Client: The target is an ABM domain-containing protein from Sordariales: MPLNFIAMLYPKPDRVARVEEIARQVCESVHEKEPGVLKYQWFRAGGTDKPLIVVWETYLDQAAVDAHTSSPVMAWLVENDKKEENMAAPITVMPLEQFAGWENRS

The starting minibinder is: GPFDIDLVILTARVRTASGRELTIRVPVIIDDPDDPDNFDPDDPDDPLPPPFVPAPGSNRPIVYYFFLPSPADAERALRRVERAIRRRP

Predicted complex (target, then binder):
Amino acid sequence: MPLNFIAMLYPKPDRVARVEEIARQVCESVHEKEPGVLKYQWFRAGGTDKPLIVVWETYLDQAAVDAHTSSPVMAWLVENDKKEENMAAPITVMPLEQFAGWENRS
Amino acid sequence: GPFDIDLVILTARVRTASGRELTIRVPVIIDDPDDPDNFDPDDPDDPLPPPFVPAPGSNRPIVYYFFLPSPADAERALRRVERAIRRRP
């Protein structure tokens, strides 16, 4: 059964462009190397003074989640957060359980 | 590639004080030995890093990322985590 998550990133206002640059590279790596990640979509949200990035992630199963959580890309992101200090607040991740809706109009 | 990282991963199963078995994963990032922010597994006052904690009822591992100057220190970092988990209810 697919597993869904929302991650909330809180970039410092002057670091948004750098975070978006990193995000594009992360998306390419995940798409290439992690076929168990079924959806990986990064959205701009929030305003200029208080930027927010929302990431919608869908995983095939728990094994895919575990692989992503301890992947080289994730380790790089952990190291990068320490070194570049791009975030104004800790990243949050929330599991989602669908209770209503549809995916395609047809 | 663009995400090259010097990484060692350790895994263990640990029983809490209440008898729950948890899977612990410890990715160790090998960092500049002169970085003062590296974790010192021999200093009991150096706090553990915050973990990635799974949802309740999940069999997902609890993940602790450490920055260490050498892979030789990784086992001691794992033992620090194991001690902390054993004290949890």

Consultant: Every structure and every effect on binding here is a computational prediction, not a measurement.

Client: The first step is Val53→Pro, at a binder loop position with no steady hold on the target. Does it lose or gain affinity?

Consultant: It gains predicted affinity and becomes the best design so far. Pro53 rests against target Thr69, while its neighbours Phe52 and Pro54 reach target Ile91, and Phe52 also meets target Met74. Proline restricts the backbone, which may settle this loop against the target's nonpolar side chains.

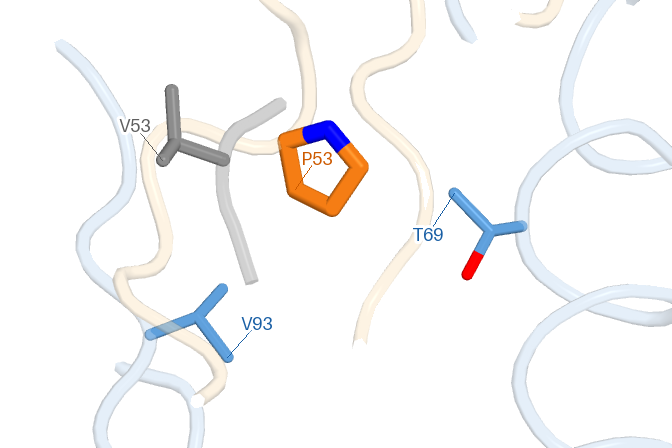
Val53→Pro near target Thr69 and Val93, with the old side chain gray, the new one orange and target residues blue. Throughout, dashed lines are the polar contacts of just the one model drawn; the text goes by what most predictions agree on, which may be fewer bonds.

Client: Binder Phe3 lies against target Gln25, Val26, Ser29, Val73 and Trp76, and binder Asn59's backbone hydrogen-bonds to target Gln62. Binder Tyr65 hydrogen-bonds to the backbone of target Thr69 and touches Met74, Ala75 and Val78. Does Phe3→Ala + Asn59→Pro + Tyr65→Phe give better affinity?

Consultant: No, predicted affinity is far poorer, and no reliable binding arrangement emerges. Losing a large ring and a hydroxyl could both matter, but this step cannot separate the three edits.

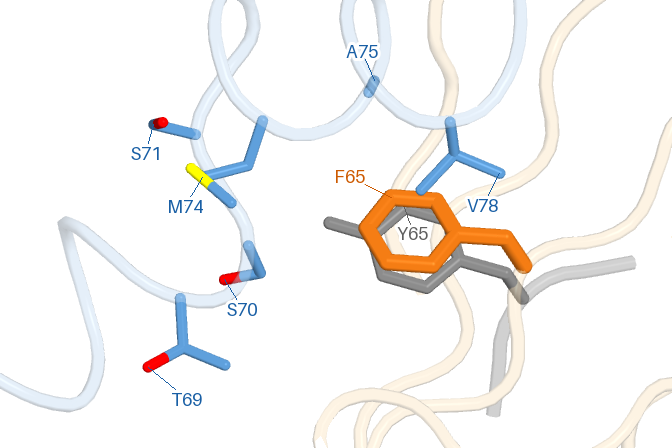
Tyr65→Phe with target Thr69, Met74, Ala75 and Val78.

Client: Does Tyr65→Phe alone, removing the hydroxyl that bonds to target Thr69, compromise recognition?

Consultant: Yes, predicted recognition suffers, so tyrosine stays. The ring still meets target Met74, Ala75 and Val78, but the hydrogen bond is gone and a few other contacts shift. The hydroxyl probably helps fix the binder's position.

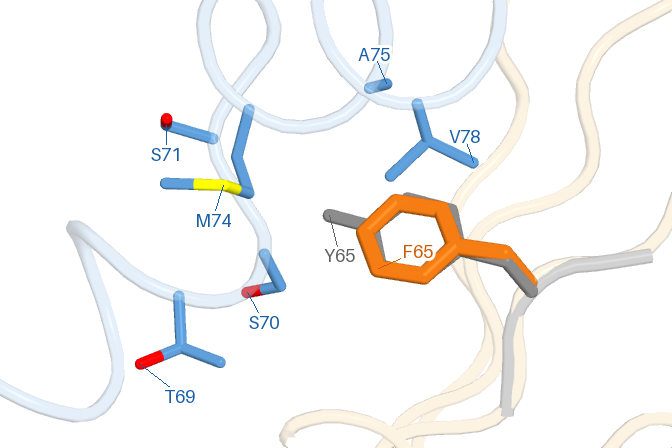
Tyr65→Phe beside target Thr69, Met74, Ala75 and Val78.

Client: Pro27, in the binder's second strand, grazes target Ser70, and binder loop residue Ile30 has no steady contact. Would Pro27→Ile + Ile30→Leu bind weaker or stronger?

Consultant: Weaker, by prediction, so the pair is dropped. Ile27 sits against target Ser70 and Leu30 makes no lasting contact. Elsewhere, binder Asp37, Pro54 and Tyr65 lose their packing with target Lys82, Ile91 and Met74, respectively, suggesting an indirect cost.

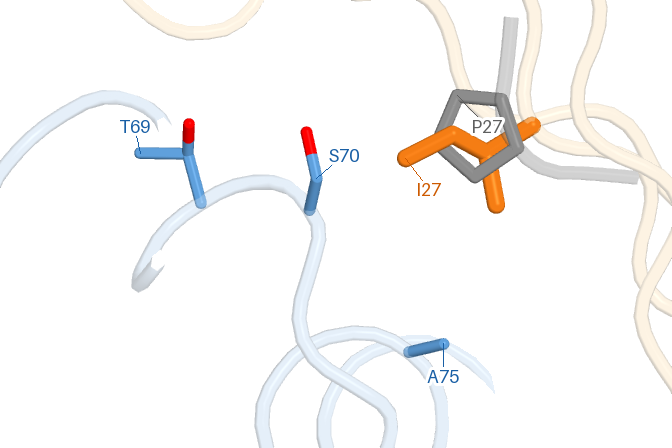
Pro27→Ile with target Thr69, Ser70 and Ala75.

Client: Binder loop residue Ile5 touches target Pro72, Ala75, Trp76 and Glu79. Is binding preserved in Phe3→Ala + Ile5→Pro + Tyr65→Phe, which also removes the ring beside target Trp76 and the bond to Thr69?

Consultant: No, predicted binding is greatly reduced, with no dependable placement on the target. Tyr65→Phe is already unfavorable alone, and altering two nonpolar residues in the N-terminal loop probably adds to the damage.

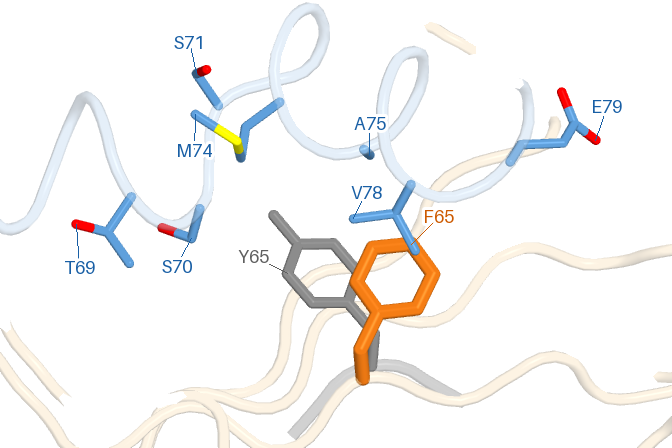
Tyr65→Phe, laid onto the earlier design's pose, near target Thr69, Met74, Val78 and Glu79.

Client: Pro53→Gln replaces the binder proline resting on target Thr69. Does it lose or gain affinity relative to the best design so far?

Consultant: It loses predicted affinity, so Pro53 remains. Gln53 finds no steady partner, and binder Phe52 and Pro54 both leave target Ile91. Those contacts are also absent with valine, supporting the idea that proline shapes the loop.

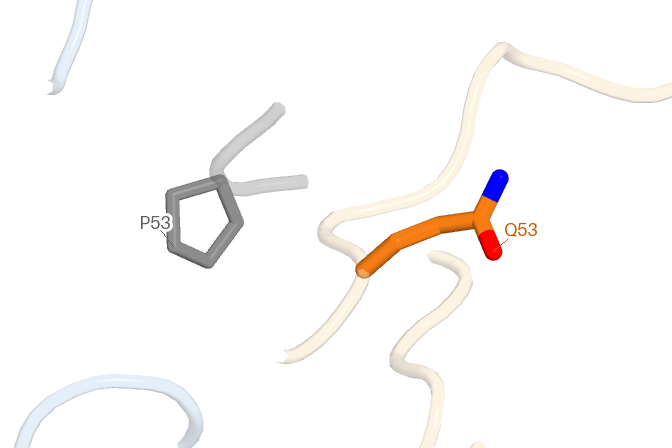
Pro53→Gln, with no target residue close enough to be drawn.

Client: Binder Asp4 only brushes target Trp76, while Ile5 lies along the target helix from Pro72 to Glu79. Does Asp4→Arg + Ile5→Met give better affinity?

Consultant: No, computed affinity is much poorer, and the complex is too uncertain for reading contacts. Either the charge reversal or the swap of a branched side chain for a flexible one might unsettle this loop.

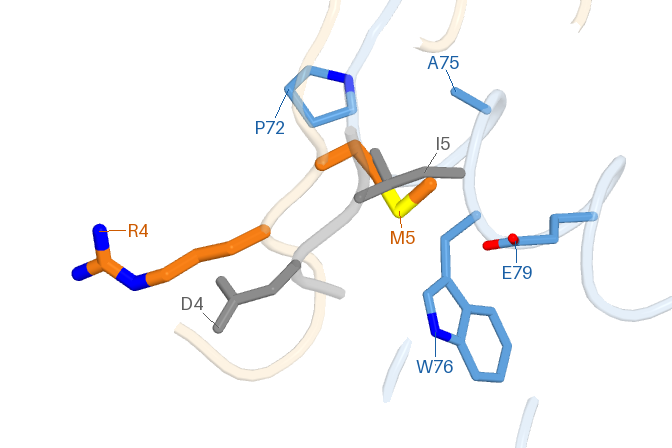
Asp4→Arg + Ile5→Met with target Pro72, Ala75, Trp76 and Glu79.

Client: Binder strand residues Ile9 and Pro27 both graze target Ser70, and loop residue Arg60 leans on target Phe5 and Val65. Does Ile9→Val + Pro27→Ile + Arg60→Ala compromise recognition?

Consultant: No, predicted recognition improves, and all three edits join Pro53 in the best design so far. Val9 and Ile27 both settle against target Ser70, while Ala60 just reaches target Gln62. Binder Leu7 moves from target Ala75 to Pro72, and binder Phe52 and Pro53 release target Val78 and Thr69. A closer fit of the strands around Ser70 may outweigh those losses, though no single edit can take the credit.

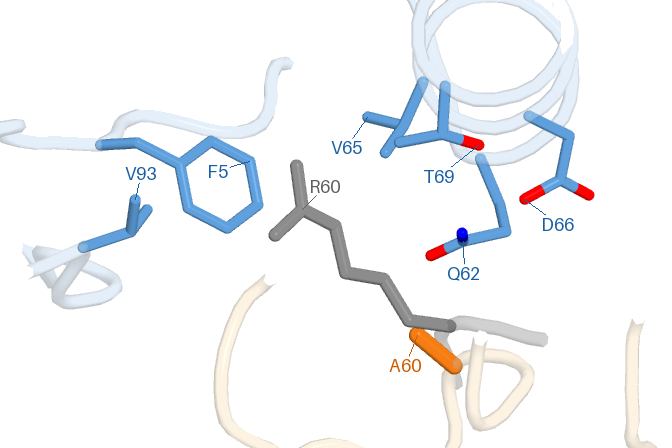
Arg60→Ala with target Phe5, Gln62, Val65 and Asp66.

Client: Phe3→Tyr adds a hydroxyl to the binder ring lying among target Gln25, Val26, Ser29, Val73 and Trp76. Would it bind weaker or stronger?

Consultant: Much weaker, according to the prediction. Tyr3 hydrogen-bonds to the backbone of target Gln25 and touches Pro72, but leaves Val26. Binder Ile5 and Leu7 both lose target Pro72, and Ile5 also loses Glu79. Accommodating the hydroxyl seems to displace the ring and its neighbours, costing more than the new bond returns.

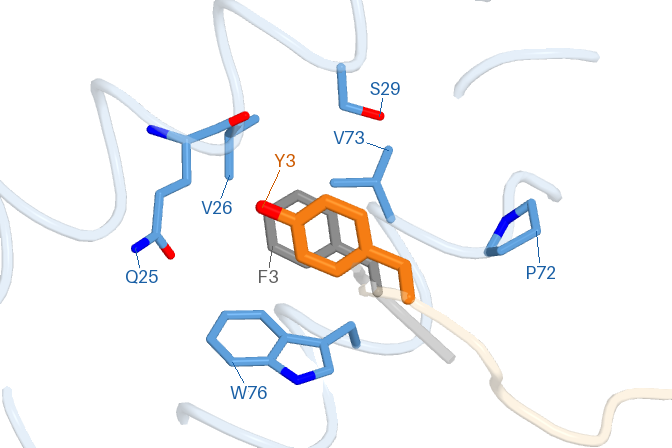
Phe3→Tyr among target Gln25, Val26, Ser29, Pro72, Val73 and Trp76.

Client: Binder Ile5 and first-strand Leu7 share target Pro72, with Ile5 also touching Ala75, Trp76 and Glu79. Is binding preserved in Ile5→Met + Leu7→Glu?

Consultant: No, modelled binding drops sharply, leaving no trustworthy pose. A carboxylate beside nonpolar Pro72 could be costly, but Met5 may also be responsible.

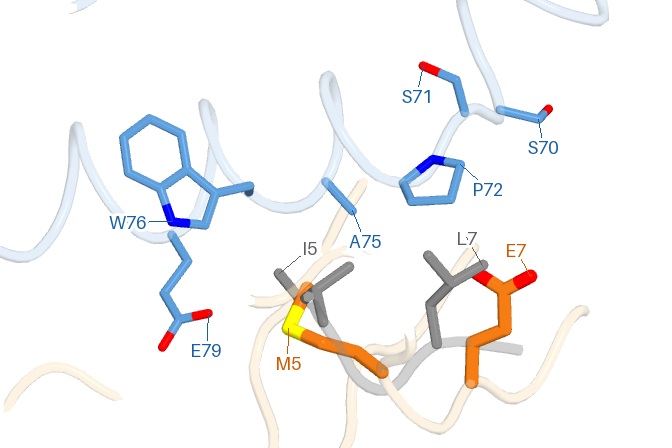
Ile5→Met + Leu7→Glu near target Pro72, Ala75, Trp76 and Glu79.

Client: In the binder, Phe3 spans target Val26 and Trp76, Pro61 touches target Asp66, and Tyr65 holds target Thr69 and Val78. Does Phe3→Ile + Pro61→His + Tyr65→Val lose or gain affinity?

Consultant: It loses a great deal of predicted affinity, and the binder cannot be placed with confidence. The smaller branched side chains probably cannot cover what the two aromatic rings do, though His61's share is unknown.

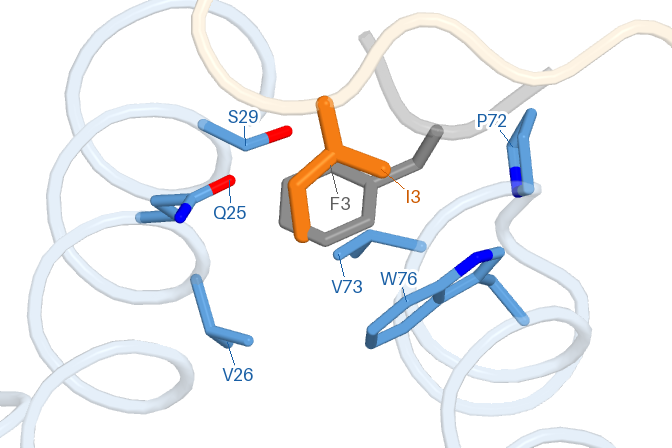
Phe3→Ile with target Gln25, Val26, Val73 and Trp76.

Client: Binder Ala60 only skims target Gln62. Does Ala60→Thr give better affinity than the best design so far?

Consultant: No, predicted affinity is about equal, so alanine stays. Thr60 makes fuller contact with Gln62, which apparently adds little.

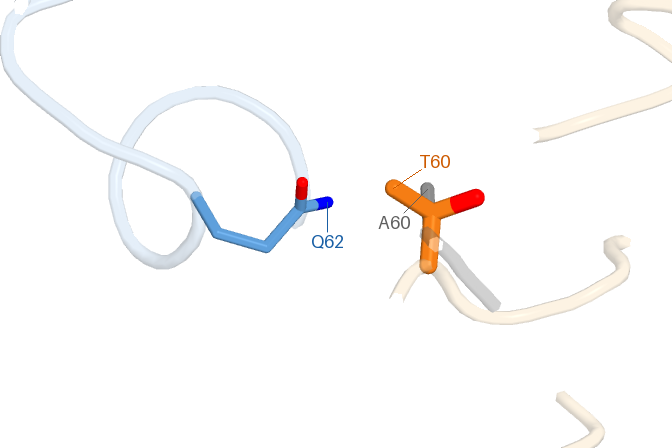
Ala60→Thr beside target Gln62.

Client: Does Ile5→Tyr, where the binder meets target Pro72, Ala75, Trp76 and Glu79, compromise recognition?

Consultant: Yes, predicted recognition is severely compromised. Tyr5 hydrogen-bonds to Glu79 but gives up Pro72, while binder Ile29 and Pro61 lose target Val78 and Asp66. The bulky ring may nudge the binder out of its fit along the helices.

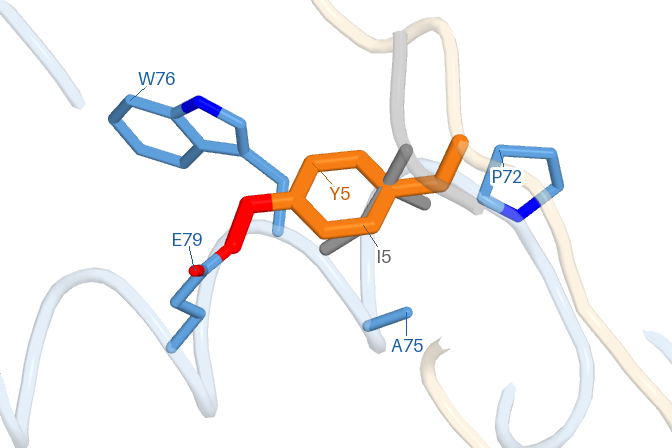
Ile5→Tyr with target Pro72, Ala75, Trp76 and Glu79.

Client: Neither Val28, in the binder's second strand, nor Ile30 just beyond it steadily touches the target. Would Val28→Ala + Ile30→Leu bind weaker or stronger?

Consultant: Stronger, by prediction, so both are kept. Neither new residue makes steady contact, and binder Asp31 trades its salt bridge with target Lys82 for contact with Glu79. These contacts do not explain the gain. Ile27 and Leu30, unfavorable as an earlier pair, are now both present, so their effects may depend on the surrounding residues.

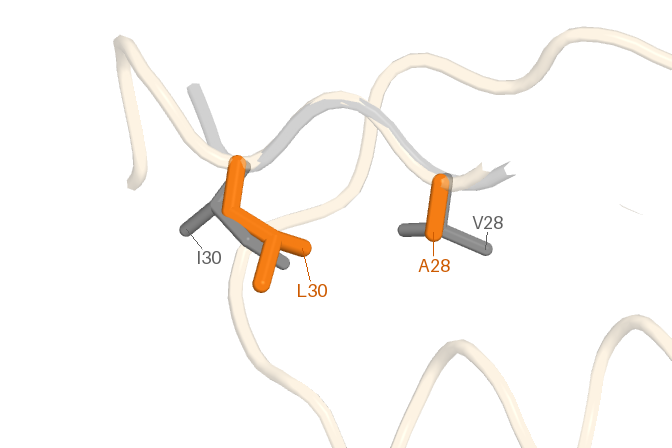
Val28→Ala + Ile30→Leu, with no target residue near enough to be drawn.

Client: Binder Asp31 sits against like-charged target Glu79, and Phe3 still touches target Val26 and Trp76. Is binding preserved in Phe3→Tyr + Asp31→Glu?

Consultant: No, it is predicted to fall steeply. Binder Glu31 and Asp37 form salt bridges with target Lys82, though Glu31 stays near Glu79. Tyr3 again bonds to target Gln25 and leaves Val26, and binder Ile5 and Leu7 again lose Pro72. Given its effect alone, tyrosine is the likely cause.

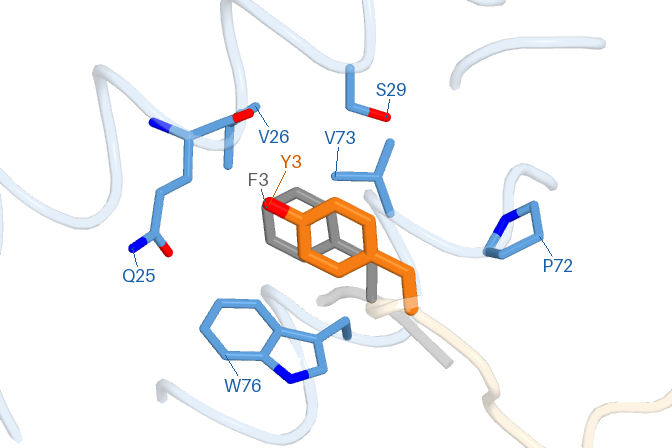
Phe3→Tyr beside target Gln25, Val26, Pro72 and Trp76.

Client: Val63, in the binder's third strand, grazes target Thr69, while Phe3 bridges the target helices carrying Val26 and Trp76. Does Phe3→Val + Val63→Glu lose or gain affinity?

Consultant: It loses heavily in predicted affinity, and no convincing complex forms. Valine is probably too short to replace the ring, and the added charge may also hurt.

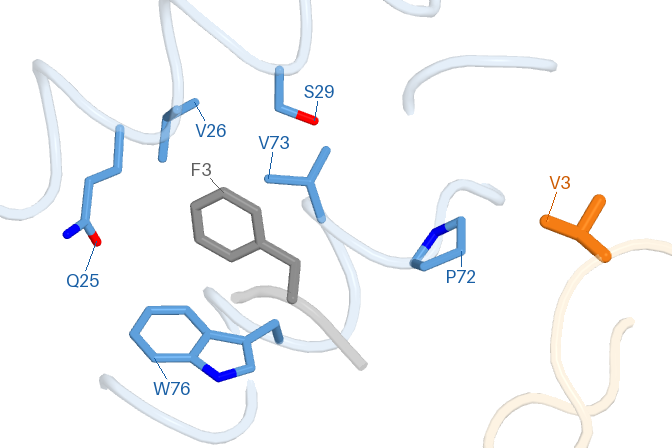
Phe3→Val, laid onto the earlier design's pose, near target Val26, Ser29, Val73 and Trp76.

Client: Which design is best overall?

Consultant: The one carrying Ile9→Val + Pro27→Ile + Val28→Ala + Ile30→Leu + Val53→Pro + Arg60→Ala. It is predicted to bind far better than the start, with a confidently modelled interface: GPFDIDLVVLTARVRTASGRELTIRVIAILDDPDDPDNFDPDDPDDPLPPPFPPAPGSNAPIVYYFFLPSPADAERALRRVERAIRRRP

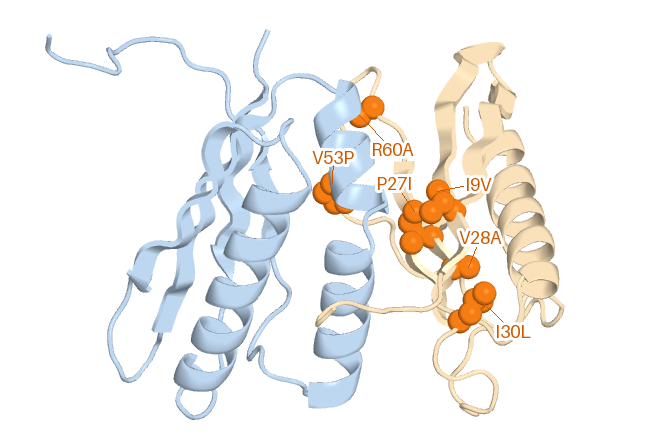
The final complex, with the target pale blue, the binder pale orange and side chains that differ from the start as orange spheres.

Client: What does this target want from a binder?

Consultant: The predictions favor close nonpolar packing along its helices. That means binder Phe3 against target Val26, Val73 and Trp76, branched Ile5 beside target Pro72, and Tyr65 with its hydroxyl on target Thr69's backbone. They also favor Pro53, which seems to position binder Phe52 against target Met74 and Ile91, and, as part of a combination, aliphatic Val9 and Ile27 at target Ser70.

Binder Ile29 and Phe67 cover target Val78 and Glu79, and binder Arg25 and Asp35 form salt bridges with target Asp66 and Lys82, though no step tests those four positions.

The predictions argue against tyrosine at binder positions 3 and 5, where a new hydrogen bond comes with lost packing. Smaller residues at 3, methionine or proline at 5, and glutamate at 7 or 63 also look risky, although they appear only alongside other edits.